# Design review: a nanobody against an avidin family protein

The target is an avidin family protein from Pseudomonadota. The site combines an exposed loop with neighboring strands rich in hydrophobic side chains.

Target sequence: MARDRVLRRCVMNWIGTWRNQYGSTLSITDDKEGAIRGVFSTALQDSAFFGHDLPVSGVWFGDCINFAFGISNDRVTVICSFTGMLRDGKLQTVWHVVTSQAPRQGSRSSESGWAHAVQTNADTFERVAG

Starting nanobody: QVQLQQSGGGLVQAGGSLRLSCAASGRTSDILYTGWFRQAPGKEREFVGGISSLSDLTTYADSVRGRFTISRDDAKATVYLQMNSLKPEDTAVYYCATILASDLFKPGPEGRIWGQGTQVTVSS

The predicted pose of the binder on its target:
Amino acid sequence: MARDRVLRRCVMNWIGTWRNQYGSTLSITDDKEGAIRGVFSTALQDSAFFGHDLPVSGVWFGDCINFAFGISNDRVTVICSFTGMLRDGKLQTVWHVVTSQAPRQGSRSSESGWAHAVQTNADTFERVAG
Amino acid sequence: QVQLQQSGGGLVQAGGSLRLSCAASGRTSDILYTGWFRQAPGKEREFVGGISSLSDLTTYADSVRGRFTISRDDAKATVYLQMNSLKPEDTAVYYCATILASDLFKPGPEGRIWGQGTQVTVSS
Repeated sequence: MARDRVLRRCVMNWIGTWRNQYGSTLSITDDKEGAIRGVFSTALQDSAFFGHDLPVSGVWFGDCINFAFGISNDRVTVICSFTGMLRDGKLQTVWHVVTSQAPRQGSRSSESGWAHAVQTNADTFERVAG
Repeated sequence: QVQLQQSGGGLVQAGGSLRLSCAASGRTSDILYTGWFRQAPGKEREFVGGISSLSDLTTYADSVRGRFTISRDDAKATVYLQMNSLKPEDTAVYYCATILASDLFKPGPEGRIWGQGTQVTVSS
């Protein structure tokens, strides 16, 4: 039991660079004690996230992982979270994002409802060789 | 939902200027990014430039940097592409496109809402 947990952690090294099917990268820099820390970024100039290195935080147990990031300015706040597992060498994730708009000129009645502020989909990440 | 209506374009001599407009209607508060793309005959659609609500950053392809400027008017929900020092190789159909919060991670044309396109023709 104790040996099996140690071997699983040694085999399940999350540190490294992972790339999803669209070219965005997740660079995991710390996976000690079941934590995840790293950076999510894109080189795609036509992305809303271009020009940002987004710190991520999360947890892992064995072949299961979660990581999340956020960004906020005076107009909008976004949180995105990924939950996934390794299958056949690929990190299969589902993600969800919530988006909140800052009120403008007492425009609370025009804010999107909860159902319109949440989106989910799936991403697959592969480890980048090197 | 969101709809985009483009205006501007036309025929102009090399060295001239044009301004394209991309007016959004519908739930425009969901727009996080608006980009400009162009497609010349026989070529793939290419990125021209864009503006993000998340970073206030404008971004330009190398081929247009210094000549094209993107701006927005939030009150009109409109994004503009000012094209200066136009060259014959700028001839293309120009499209605007938005990325909504629901499509944040989808690169390329499939994750966007597109305007109808407008022809820009630059003669020598």

All structures and binding effects here are computed predictions, not measurements. Numbering is sequential along each chain, not an antibody scheme. Each candidate is compared with the incumbent, the best design so far.

## CDR2, CDR3 and the loop around target Asp46

The first candidate is S55R+L104V. Binder Ser55 rests against target His52, and binder Leu104 against target Phe49. The bottom line is poorer predicted binding. No reliable pose emerges, and the effects of the added charge and the shortened side chain cannot be separated.

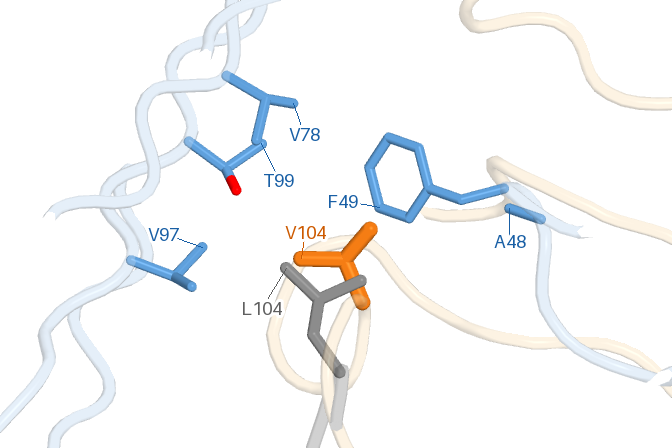
L104V near target Phe49, Val78 and Val97, with the old side chain gray, the new one orange and target residues blue. Only one of the repeated predictions is pictured each time, with dashes for its possible hydrogen bonds; a bond that most other predictions lack is treated as absent in the text.

Y33D replaces a CDR1 tyrosine that hydrogen-bonds to the target's Gln45 backbone and lies against Asp46, Ser47 and Ala48. The modeled interaction suffers. The pose becomes uncertain, plausibly because a broad ring gives way to a small negative group near target Asp46.

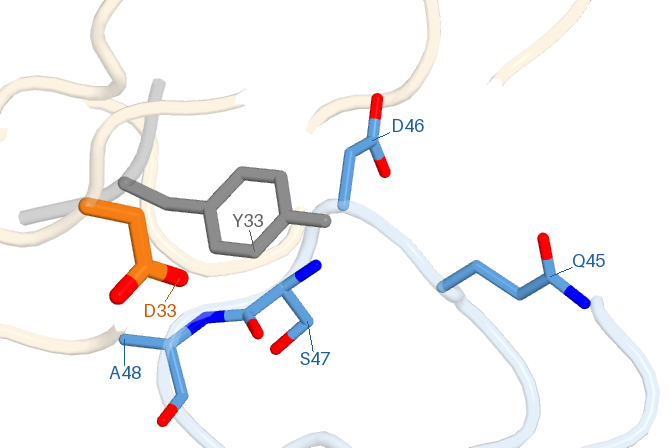
Y33D beside target Gln45, Asp46, Ser47 and Ala48.

P107Y changes a CDR3 proline touching target Tyr22 and Leu44. This variant is expected to bind about as strongly, so the incumbent stays. Tyrosine keeps both contacts, reaches target Ser47 and hydrogen-bonds to Ser24, apparently without net benefit.

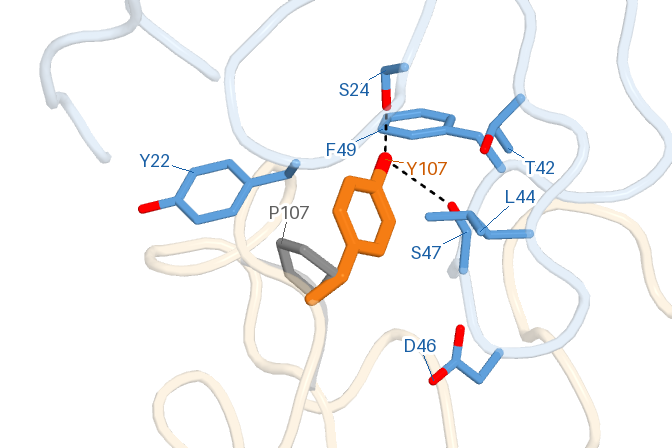
P107Y with target Tyr22, Ser24, Leu44 and Ser47.

S55M alters the serine beside target His52. It is predicted to be affinity-neutral and is not kept. Methionine also reaches target Ile71, but binder Leu54 loses contact with target Ala48, which may offset the gain.

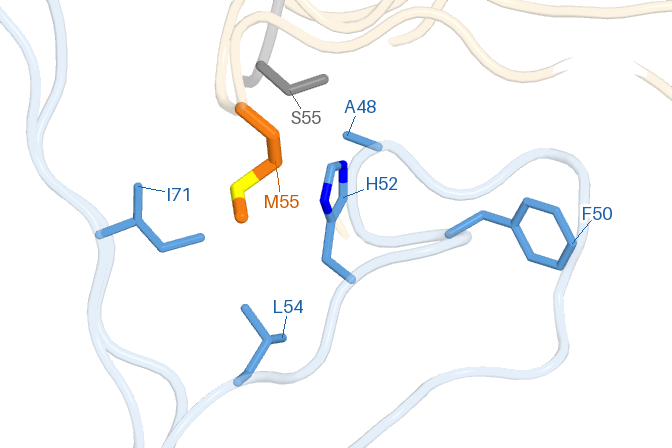
S55M near target His52 and Ile71.

Y33K revisits the tyrosine lying along target residues 45 to 48. Predicted binding is poorer, with no dependable pose. Since both charges fare badly here, loss of the ring is the likelier common cause.

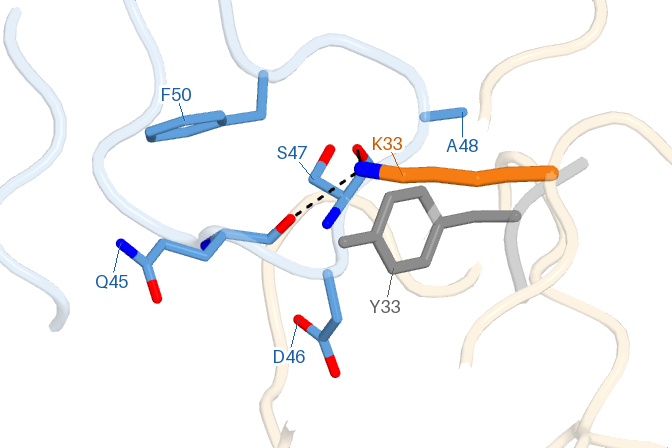
Y33K facing the target loop from Gln45 to Ala48.

Y33W+R112K changes that tyrosine along with binder Arg112, which makes a salt bridge and a backbone hydrogen bond with target Asp46. The modeled interaction benefits, and this candidate becomes the incumbent. Tryptophan covers target Asp46 and Ala48 without the Gln45 bond, while lysine lies against Asp46 and keeps the salt bridge. A large ring and a positive charge seem to suit this loop, though neither replacement can be credited alone.

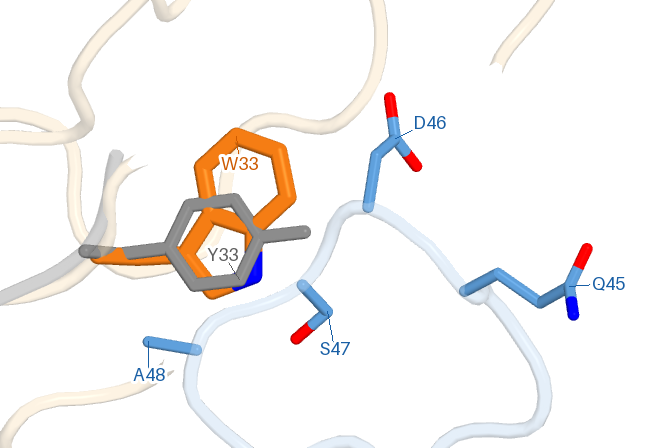
Y33W against target Asp46 and Ala48.

W33H+K106M replaces the new tryptophan, on target Asp46 and Ala48, and binder Lys106, which touches target Tyr22. This variant is expected to bind much less strongly. It has no trustworthy pose. The smaller, more polar histidine may cover the loop poorly, but K106M could also be responsible.

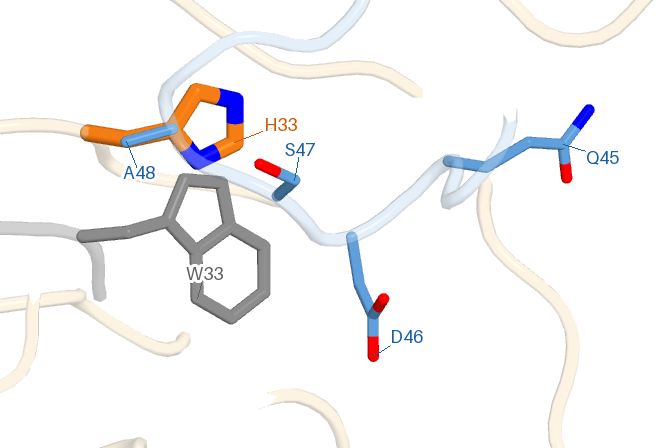
W33H near target Asp46 and Ala48.

## The target strands and the edge of the site

F105G removes a CDR3 ring nestled among target Tyr22, Phe40, Phe49, Phe69, Cys80, Phe82 and Trp95. It is predicted to enhance affinity and is carried forward. The pose shifts, and the glycine backbone hydrogen-bonds to target Gln119 and Asn121. Binder Leu32 gains contact with target Val76, and binder Phe37 with Asp46. Glycine probably lets CDR3 settle against the strand, outweighing the lost hydrophobic packing.

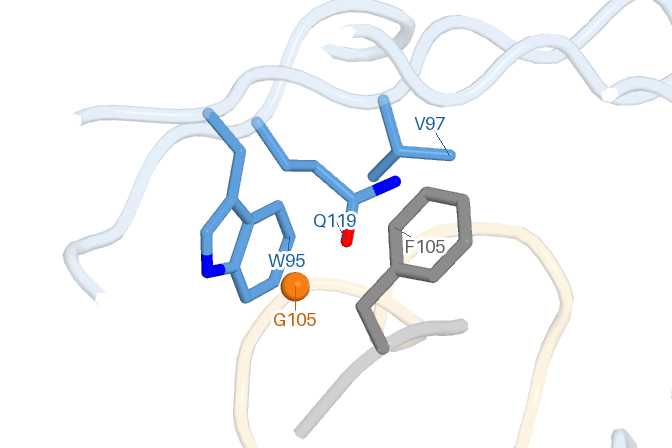
F105G near target Trp95, Val97 and Gln119, with the old binder laid onto the new pose.

L104P changes a leucine that now touches target Phe49, Val78 and Val97 and bonds through its backbone to Gln119. The result is far poorer predicted binding. Proline loses Val78, and the backbone bonds from binder positions 101, 104 and 105 to target Gln119 disappear. Its rigid ring and missing amide hydrogen likely disrupt the loop's fit.

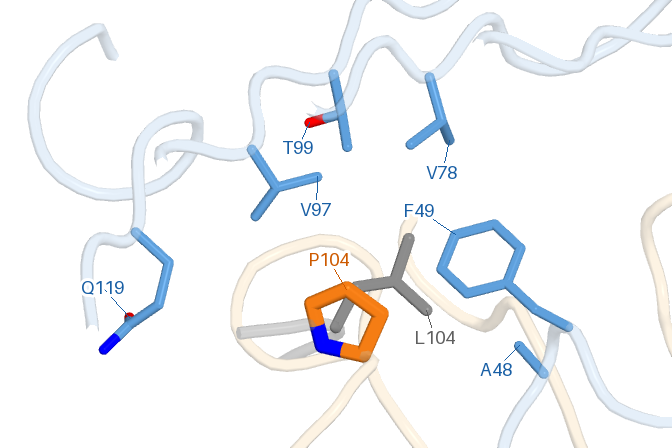
L104P among target Phe49, Val78, Val97 and Gln119.

S53F replaces a CDR2 serine whose backbone hydrogen-bonds to target Asn73. The computed interaction benefits, making this the incumbent. That bond persists, while several CDR3 bonds to target Gln119 drop out. The contacts do not explain the gain.

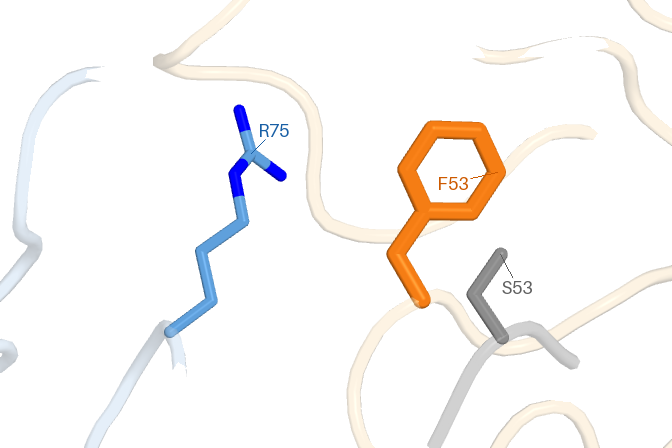
S53F beside target Arg75.

In D30G+L54V, binder Asp30 only grazes target Gln101 and Ser112, whereas binder Leu54 packs against target Ala48, Phe49, Ile71 and Val76 and bonds to Asn73. The variant is expected to bind far less strongly. Gly30 gains a backbone bond to target Gln101. Val54 keeps Phe49 and Ile71 and adds Val78, but loses its other partners. Poorer filling of this hydrophobic patch is a plausible cause, although the pairing leaves it unproven.

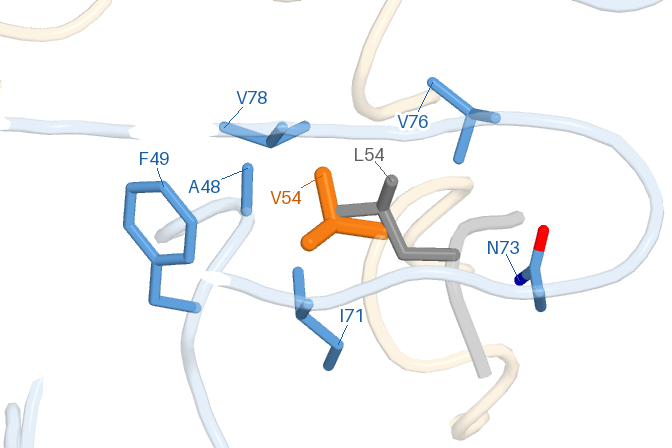
L54V among target Ala48, Phe49, Ile71, Asn73, Val76 and Val78.

R27N changes a CDR1 arginine that by now just brushes target Glu111 and Ser112. The prediction is affinity-neutral, and the incumbent stands. Asparagine finds no lasting partner, suggesting that this position contributes little in the current pose.

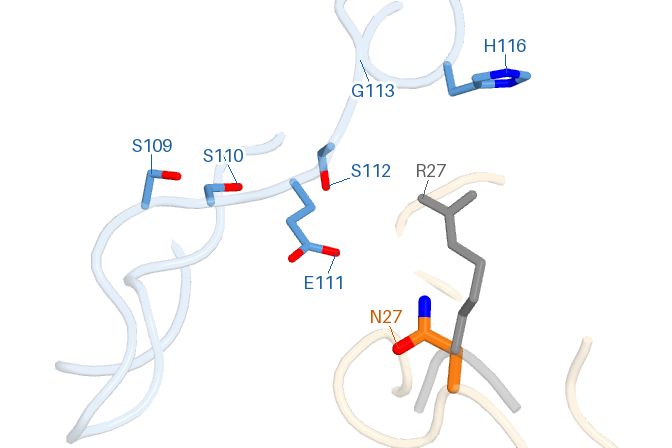
R27N near target Glu111 and Ser112.

G105K adds a side chain to the glycine whose backbone bonds to target Asn121. Predicted binding comes out poorer. That bond survives and the bonds to target Gln119 rearrange. Lysine may restrict the backbone or bring charge too near the hydrophobic surface. Like phenylalanine, it fares worse than glycine.

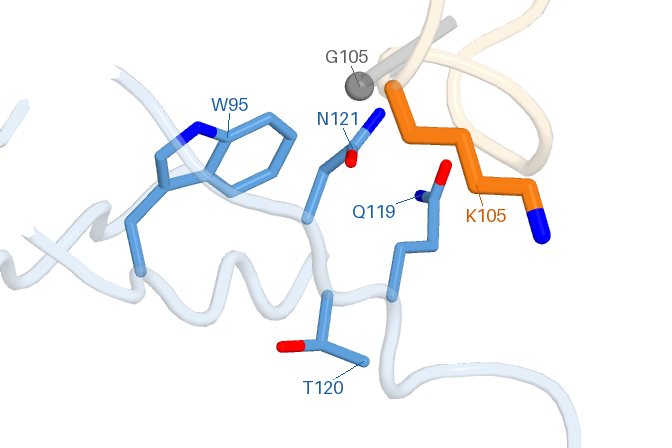
G105K near target Trp95, Gln119 and Asn121.

## CDR2 around target Ala48 and His52

S55L+A101S changes binder Ser55, which now hydrogen-bonds to target His52, and binder Ala101, which touches target Thr99. The modeled interaction benefits, and both replacements are kept. Leucine packs against target Phe49, His52 and Ile71. Serine retains Thr99, hydrogen-bonds to target Gln101 and makes a backbone bond to Gln119. Either could explain the gain, and the earlier neutral methionine suggests that hydrophobicity at 55 is not sufficient by itself.

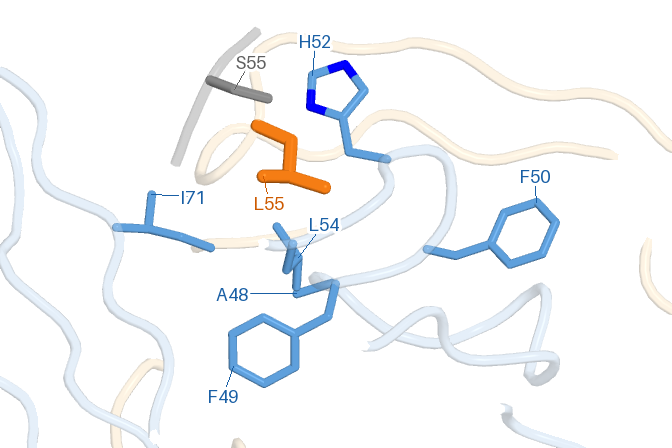
S55L with target Phe49, His52 and Ile71.

S52K replaces a binder serine that sits against target Ala48 and hydrogen-bonds to its backbone. This variant is expected to bind much less strongly. No convincing pose remains, probably because a long, charged side chain cannot fit so close to the target backbone.

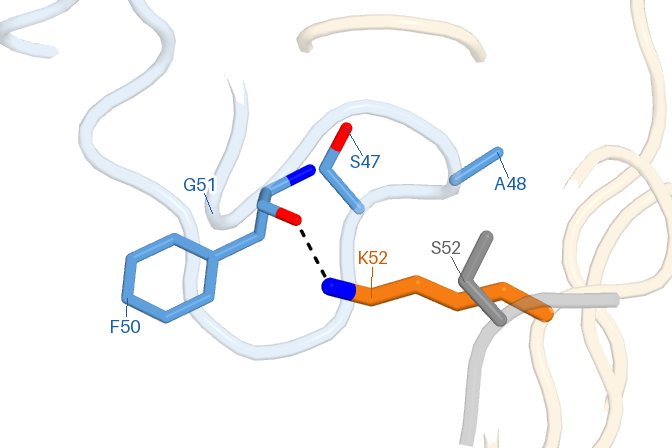
S52K near target Ser47, Ala48 and Phe50.

## What the target wants

The best design carries Y33W+S53F+S55L+A101S+F105G+R112K. Its modeled interface is confident, and its predicted binding is far better than that of the starting nanobody.

Final nanobody: QVQLQQSGGGLVQAGGSLRLSCAASGRTSDILWTGWFRQAPGKEREFVGGISFLLDLTTYADSVRGRFTISRDDAKATVYLQMNSLKPEDTAVYYCATILSSDLGKPGPEGKIWGQGTQVTVSS

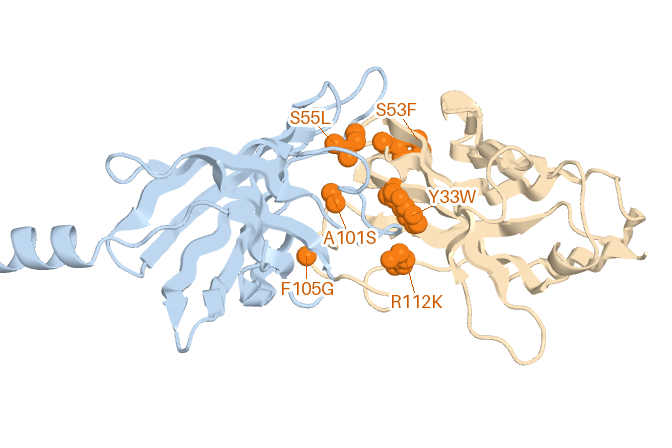
The final complex, target pale blue and binder pale orange, with side chains that differ from the start as orange spheres.

At the target's Asp46 to Ala48 loop, the predictions favor a large aromatic at binder position 33, a positive charge at 112 and a small serine at 52. They favor leucines at binder positions 54 and 104 to cover the hydrophobic surface around target Phe49, Ile71, Val78 and Val97. Along target Gln119 and Asn121, they favor backbone hydrogen bonding, with glycine at binder position 105.

Binder Phe53, which lies against target Arg75 in the final model, is also favored, while Leu55 and Ser101 are supported only as a pair. Binder positions 27 and 107 tolerate the replacements tried.

The predictions argue against charge at binder position 33, lysine at 52, proline at 104 and bulky side chains at 105. Shortening either Leu54 or Leu104 is also suspect, though each was tried only alongside another replacement.